# Nanobody variants against a Rhodococcus acyl-CoA thioesterase domain

The target is an acyl-CoA thioesterase domain-containing protein from Rhodococcus, and the binder is a 125-residue nanobody. Nothing here rests on binding measurements: every structure and effect is a prediction.

Target sequence: MATPPEFDVWIRLLTDLDFTAQERAAVLLDALPPGLFATLTMPVAIPTIEFTAHFTPEHLTADPRTLSPWYRLRHGTAWATDTLCVDESELFDSTGRLAARARQLRRILS

Starting nanobody: QVQLQESGGGLVQAGGSLRLSCAASGHLSIFYDMGWFRQAPGKEREFVGAIRIYDGYPSYADSVKDRFTISRDNAKNTVYLEMNNLKPEDTAVYYCAARLLIVISSSPGDPLAYWGQGTQVTVSS

The two are predicted to dock like this:
């Protein structure tokens, strides 16, 4: 991201379900609201048109039982028009290595 | 903001029963688990029991396993602790606690737990 994201947080899933590393990361990549919600004064429906995630090879093969459950998630709106927006996310494992990137195209209904 | 409010504490004679309630300010589905801890004067806070929200699976400390029952009412966003055959050693402040399913924090660490204010249970002999 060229500018600071609206969200830069530590995030984890607390569960005893047997998620793969990829599944855990995918849940967390979609956990936050659109970055532009920080600027809205009233509720607006912003459904997803397309969600694309790319996982690093190292994270795809990681054993979730030995990974720290904590990730750093950087998430924000890269651009928006009156009718469309794109959110971008970067997910880092607890050691600071990239686990995944995502882009989410959304329609703004008004 | 998550808020937990306990109620139902009071004075009861040994062998009696009480039911504690813990009402959450929002839907229970945001939690991984909810449960109860207690603290007697001069003692460390100790685990009593918890319920896993997703499937209702309960767990209990050994000292209360056959006497206490945890249940929930999702429609009321409330978890209950039914305490039977109470003993003087059960006298304590009882605290409700809950852990979020998805935890967001400024720093990595153990999952954030939310706590109620506590309700006094006193068991007289």
């Amino acid at each position: 991201m060229a500018t600071p994201p609206e969200f830069d947080v530590w995030i984890r899933l607390l569960t005893d379900l047997d998620f793969t590393a990829q599944e855990r990361a995918a849940v967390l990549l979609d956990a936050l609201p659109p970055g532009l919600f920080a600027t809205l004064t009233m509720p607006v429906a912003i459904p997803t048109i397309e969600f694309t995630a790319h996982f690093t090879p190292e994270h795809l093969t990681a054993d979730p039982r030995t990974l720290s459950p904590w990730y750093r998630l950087r998430h924000g709106t890269a651009w928006a028009t009156d009718t469309l927006c794109v959110d971008e996310s970067e997910l880092f494992d607890s050691t600071g290595r990239l686990a995944a990137r995502a882009r989410q195209l959304r329609r703004i209904l008004s | 903001q998550v808020q937990l409010q306990e109620s139902g504490g009071g004075l009861v004679q040994a062998g009696g029963s009480l039911r504690l309630s813990c009402a959450a300010s929002g839907h229970l589905s945001i939690f991984y688990d909810m449960g109860w801890f207690r603290q007697a004067p001069g003692k460390e806070r100790e685990f009593v029991g918890a319920i896993r929200i997703y499937d209702g699976y309960p767990s209990y400390a050994d000292s209360v396993k056959d006497r206490f029952t945890i249940s929930r009412d999702n429609a009321k966003n409330t978890v209950y602790l039914e305490m039977n055959n109470l003993k003087p050693e059960d006298t304590a402040v009882y605290y409700c606690a809950a852990r979020l399913l998805i935890v967001i924090s400024s720093s990595p660490g153990d999952p954030l737990a939310y706590w109620g204010q506590g309700t006094q249970v006193t068991v007289s002999s």

The site is a target strand from Val9 to Leu13 and the following loop through Asp16 and Leu17, with Val27, Leu28, Ala31, Leu32 and Trp70 nearby. The nanobody's CDR3 lies along the strand, where Leu101, Val103 and Ser105 form backbone hydrogen bonds with target Leu14, Arg12 and Trp10, respectively. Its CDR1 Tyr32 and CDR2 Arg52 meet target Asp16.

Numbering is sequential along each chain rather than by an antibody scheme. All mutations are in the nanobody, and each variant is compared with the parent sequence, the best design so far.

## 1. Positions 54 and 106

Mutating tyrosine 54 to tryptophan and serine 106 to glycine is predicted to impair binding severely. In the parent, CDR2 Tyr54 rests on target Leu17 and CDR3 Ser106 grazes target Trp10. The variant has no reliable pose, so the larger ring and the more flexible backbone cannot be assessed separately.

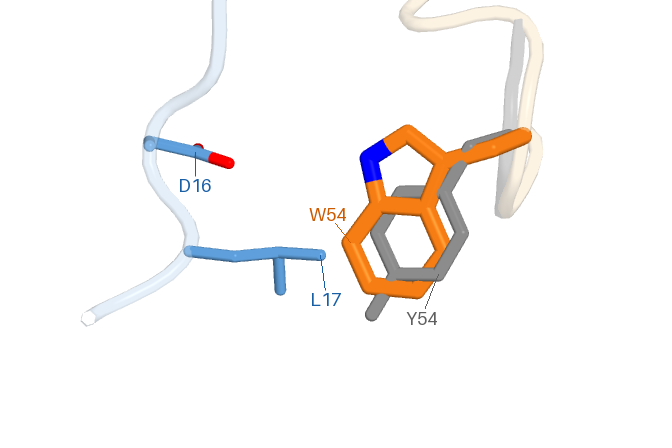
Tyrosine 54 to tryptophan, overlaid on the parent's pose near target Asp16 and Leu17, with the old side chain gray, the new one orange and target residues blue. Each close-up shows one of several predicted models, with close polar atoms joined by dashes; the description keeps to bonds found in a majority of the models.

## 2. Positions 102 and 111

The variant with isoleucine 102 to threonine and proline 111 to leucine ranks far lower. Ile102 sits against target Ile11 and Ala31, while Pro111 has no persistent contact. No dependable complex emerges. A hydroxyl may suit that nonpolar patch poorly, but losing the proline could also unsettle CDR3.

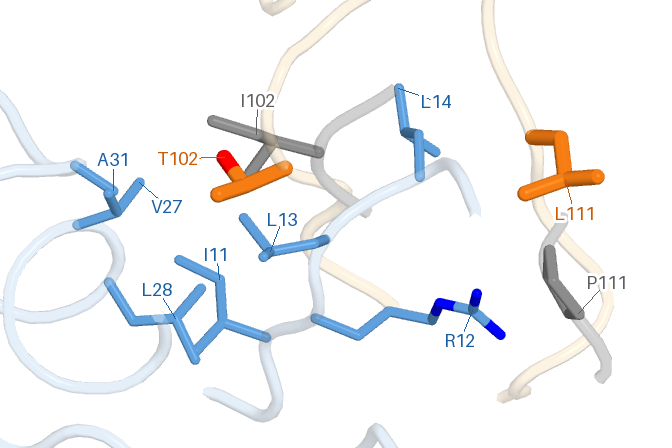
Isoleucine 102 to threonine and proline 111 to leucine, with target residues including Ile11, Leu28 and Ala31.

## 3. Positions 104 and 109

Isoleucine 104 to leucine with glycine 109 to tyrosine is computed to be strongly unfavorable. Ile104 nestles among target Val9, Ile11 and Leu32, whereas Gly109 makes no steady contact. The variant's placement is uncertain, and either altered hydrophobic packing or a bulky residue in the loop could be responsible.

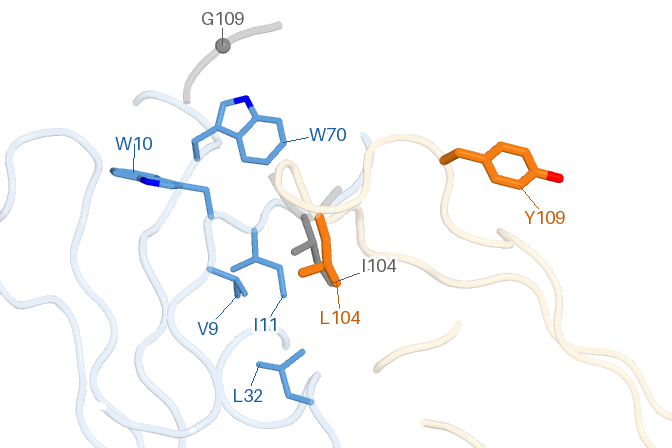
Isoleucine 104 to leucine and glycine 109 to tyrosine, with target Val9, Ile11, Leu32 and Trp70.

## 4. Position 101

Leucine 101 to isoleucine is predicted to improve binding. Both residues make the same backbone hydrogen bond with target Leu14, so their contacts do not explain the gain. Isoleucine branches at its beta carbon and tends to favor extended backbones, which may help CDR3 pair with the target strand. This variant becomes the parent sequence.

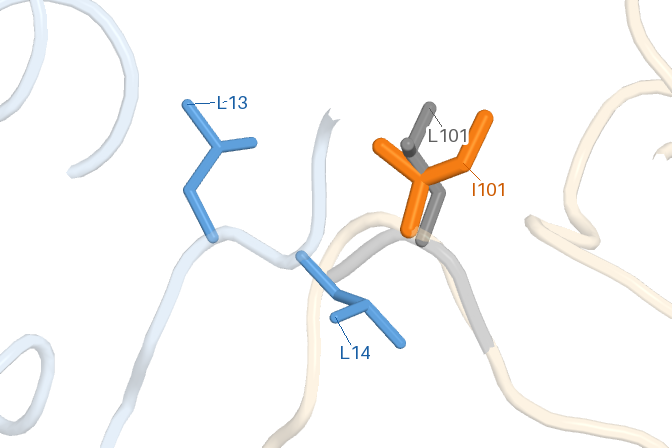
Leucine 101 to isoleucine beside target Leu13 and Leu14.

## 5. Position 108

With proline 108 to glycine, the design scores far below the parent. The proline ring lies against target Trp10 and Trp70, and the variant cannot be placed with confidence. Glycine removes both the packing surface and the backbone restraint, and either loss could matter.

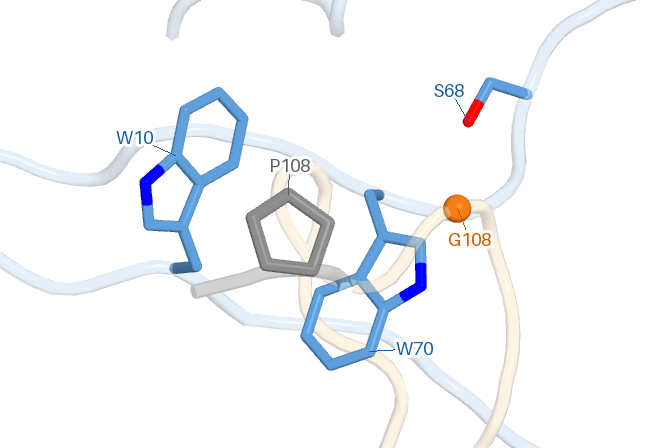
Proline 108 to glycine, overlaid on the parent's pose near target Trp10, Ser68 and Trp70.

## 6. Positions 30 and 32

Combining isoleucine 30 to serine and tyrosine 32 to aspartate gives a variant predicted to bind more weakly. CDR1 position 30 has no lasting contact before or after. Tyr32 covers target Leu14, Thr15 and Asp16 and hydrogen-bonds to Asp16, but Asp32 retains only the Leu14 contact.

Nanobody Arg52 also loses its salt bridge with target Asp16, although Val103 picks up a contact with target Leu14. A short, negative side chain near Asp16 plausibly disrupts this polar cluster, though the effect of Ser30 is not separated.

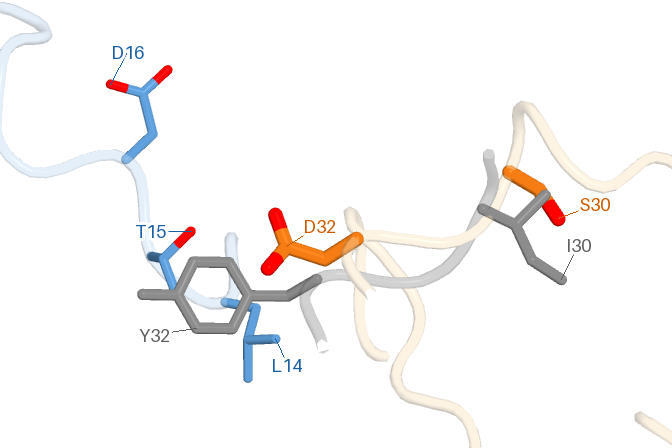
Tyrosine 32 to aspartate and isoleucine 30 to serine, with target Leu14, Thr15 and Asp16.

## 7. Positions 99 and 112

Arginine 99 to asparagine together with leucine 112 to phenylalanine ranks much lower. In the current parent, these CDR3 residues lean on target Leu14 and Trp70, respectively. The variant has no credible pose. Asparagine may lack arginine's reach, or phenylalanine may crowd the tryptophan.

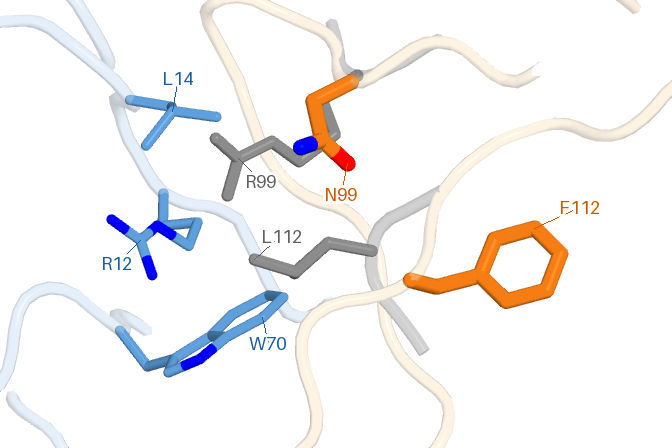
Arginine 99 to asparagine and leucine 112 to phenylalanine, overlaid on the parent's pose with target Arg12, Leu14 and Trp70.

## 8. Positions 106 and 112

Changing serine 106 to tryptophan and leucine 112 to glutamate is predicted to impair binding greatly. Ser106 only brushes target Trp10, while Leu112 offers target Trp70 a nonpolar surface. No trustworthy arrangement results, which could reflect excess bulk at 106, charge at 112, or both.

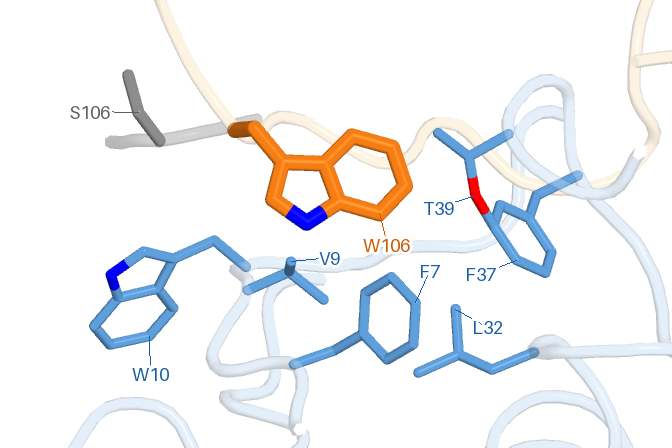
Serine 106 to tryptophan, with target residues including Phe7, Val9, Trp10 and Leu32.

## 9. Positions 54 and 99

The pairing of tyrosine 54 to histidine and arginine 99 to leucine scores far below the parent. Tyr54 now makes only glancing contact with target Asp16, and Arg99 rests on target Leu14. The variant's pose is unresolved. Both variants that shorten Arg99 fare badly, hinting that its length is useful, but each carries another mutation.

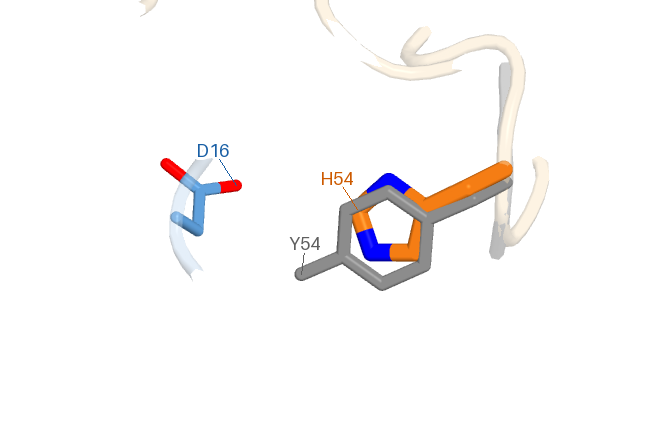
Tyrosine 54 to histidine, overlaid on the parent's pose beside target Asp16.

## 10. Positions 103 and 108

Valine 103 to glutamine plus proline 108 to asparagine is computed to be highly unfavorable. Val103 both touches target Arg12 and hydrogen-bonds to its backbone, while Pro108 meets the two target tryptophans. With two polar replacements, no convincing complex forms. Losing Pro108 alone was already costly, so glutamine's contribution remains unknown.

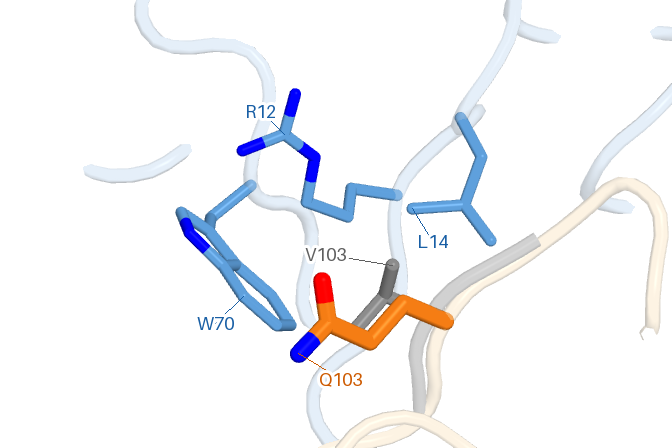
Valine 103 to glutamine, with target Arg12, Leu14 and Trp70.

## 11. Position 32

With tyrosine 32 to lysine, the nanobody is predicted to bind far more weakly. Lysine could in principle pair with target Asp16, yet the variant finds no reliable pose. A flexible, positive chain apparently cannot replace a ring that spans target Leu14 to Asp16 and also supplies a hydrogen bond.

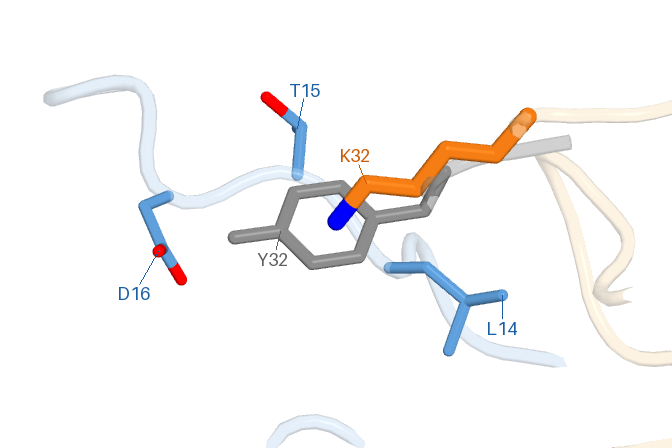
Tyrosine 32 to lysine near target Leu14, Thr15 and Asp16.

## 12. Position 32

Tyrosine 32 to isoleucine ranks far lower. Isoleucine is hydrophobic but has neither the reach nor the hydroxyl of tyrosine, and the complex is left undefined. Together, the three replacements suggest that the target loop around Asp16 favors broad packing combined with hydrogen bonding.

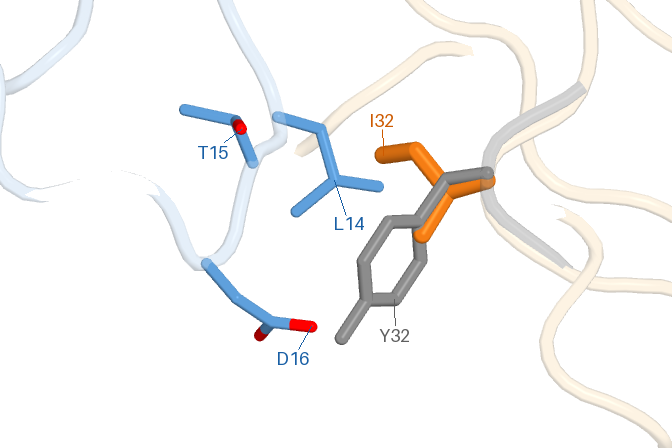
Tyrosine 32 to isoleucine, overlaid on the parent's pose with target Leu14, Thr15 and Asp16.

## 13. Position 104

On its own, isoleucine 104 to leucine scores below the parent. Leu104 keeps the contacts with target Ile11 and Leu32 but loses Val9, and nanobody Leu112 comes away from target Trp70. The isomers are the same size, so branching probably determines the fit. The larger drop in variant 3 may involve Tyr109, although that variant also had a different parent.

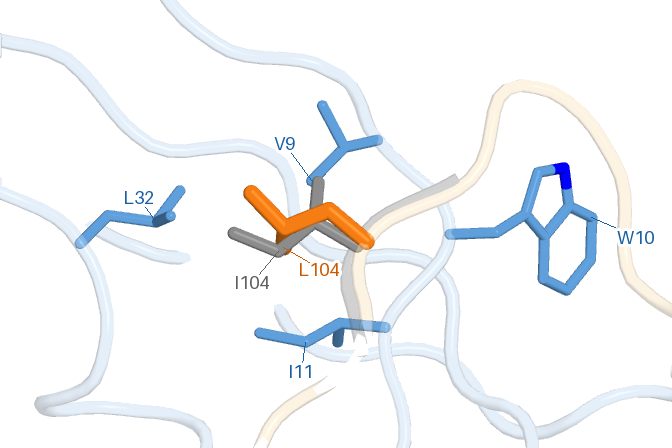
Isoleucine 104 to leucine among target Val9, Trp10, Ile11 and Leu32.

## 14. Positions 54 and 105

The variant carrying tyrosine 54 to leucine and serine 105 to threonine is predicted to bind more tightly. Position 54 stays peripheral, trading a light touch on target Asp16 for one on Leu17. Thr105 preserves serine's backbone hydrogen bond with target Trp10 and its packing against Trp70.

Threonine's beta branch may steady the strand pairing, and leucine may suit its nonpolar neighbor, but neither mutation can be credited alone. Both pass into the parent sequence.

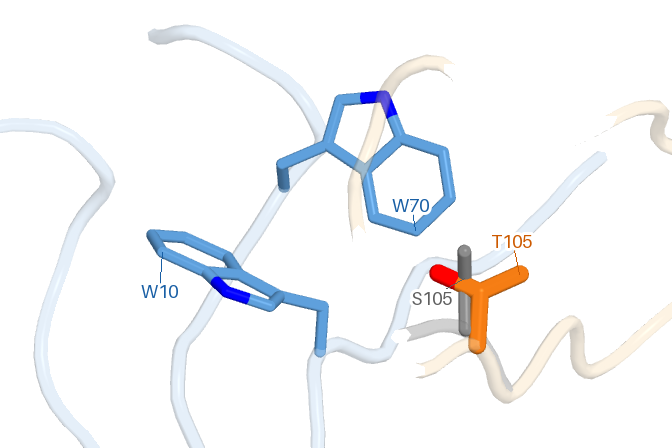
Serine 105 to threonine beside target Trp10 and Trp70.

## 15. Position 108

Proline 108 to valine is predicted to impair binding sharply. Valine offers a similar amount of nonpolar surface for target Trp10 and Trp70, yet no secure pose is found. Considered alongside glycine and asparagine, this suggests that proline's ring shape or backbone restraint matters more than hydrophobicity alone.

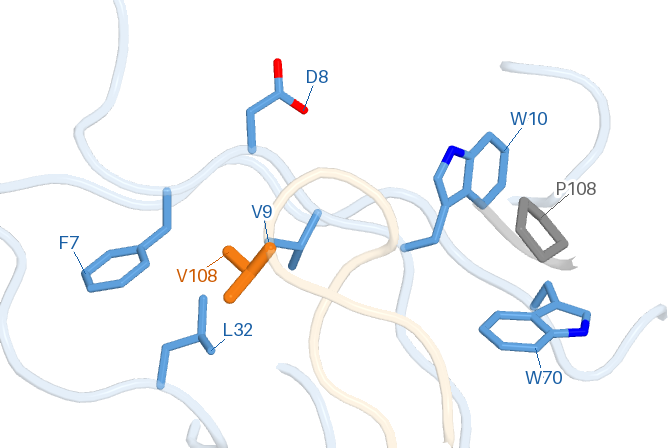
Proline 108 to valine, overlaid on the parent's pose with target residues including Trp10 and Trp70.

## 16. Position 106

The mutation serine 106 to tyrosine ranks far lower. In place of serine's faint contact with target Trp10, tyrosine settles against target Val9, and nanobody Val103 gains a contact with target Trp70. These added contacts do not account for the decline. Since the glycine and tryptophan variants also fared badly, albeit with other mutations, serine may help shape the loop.

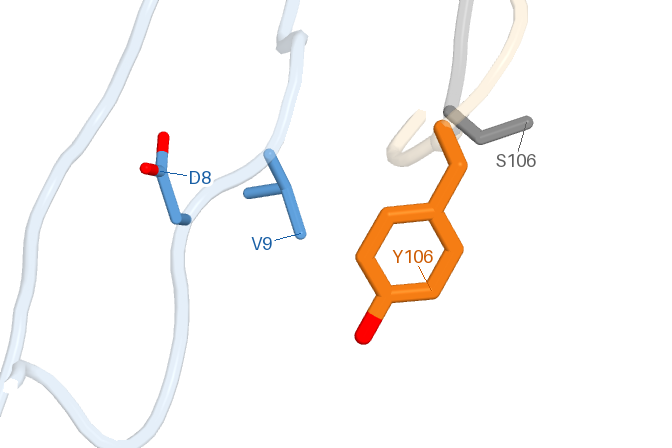
Serine 106 to tyrosine near target Asp8 and Val9.

## 17. Position 101

Changing isoleucine 101 to leucine, the starting residue, is computed to be strongly unfavorable. Leu101 keeps the backbone hydrogen bond with target Leu14 and adds packing on Leu13. Nanobody Val103 and Thr105 gain contacts with target Trp70 and Trp10, respectively, while Leu112 loses Trp70.

The extra packing does not translate into a better prediction. Isoleucine is preferred in both backgrounds, consistent with a benefit from beta branching. The parent sequence is retained.

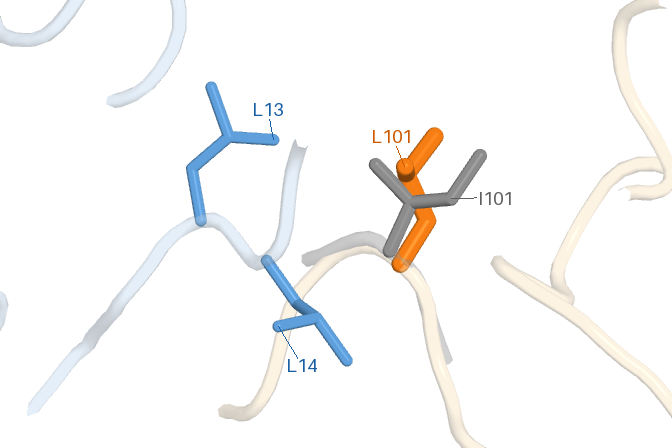
Isoleucine 101 to leucine beside target Leu13 and Leu14.

## The final design and what the target favors

The best design is variant 14, which carries tyrosine 54 to leucine, leucine 101 to isoleucine and serine 105 to threonine. It ranks far above the starting nanobody, and its interface is modelled with confidence.

Final nanobody: QVQLQESGGGLVQAGGSLRLSCAASGHLSIFYDMGWFRQAPGKEREFVGAIRILDGYPSYADSVKDRFTISRDNAKNTVYLEMNNLKPEDTAVYYCAARLIIVITSSPGDPLAYWGQGTQVTVSS

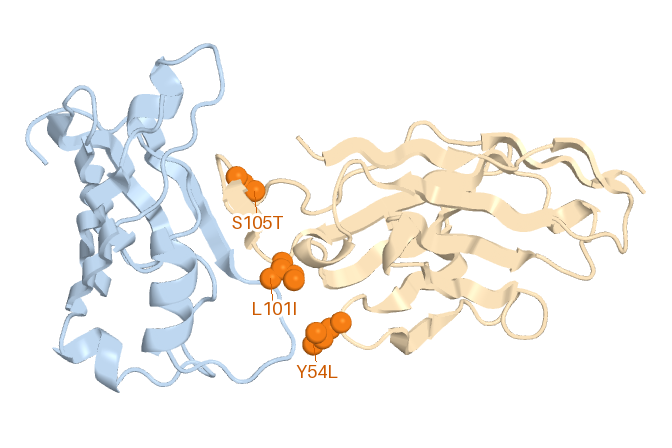
The final complex, with the target pale blue, the nanobody pale orange and side chains that differ from the start as orange spheres.

The predictions favor an extended, beta-branched CDR3 segment. Its Ile101, Val103 and Thr105 pair with the backbone of target Leu14, Arg12 and Trp10, while Ile102 and Ile104 cover the hydrophobic surface of target Val9, Ile11, Ala31 and Leu32. Isoleucine is preferred to leucine at both 101 and 104.

Beside this strand, the modelled interface uses nanobody Pro108 against target Trp10 and Trp70, and Leu112 against Trp70. At the other end, nanobody Tyr32 provides a ring and a hydrogen bond to target Asp16, Arg52 supplies the salt bridge, and Arg99 reaches target Leu14. The evidence for keeping nanobody residues 99, 102, 103 and 112 comes only from paired mutations, and Arg52 is never varied.

The predictions argue against replacing nanobody Tyr32 or Pro108, placing a bulky aromatic at 106 and, less certainly, putting polar side chains on the hydrophobic contacts. They favor side chains that suit the shape of the paired strand over those that merely add contacts.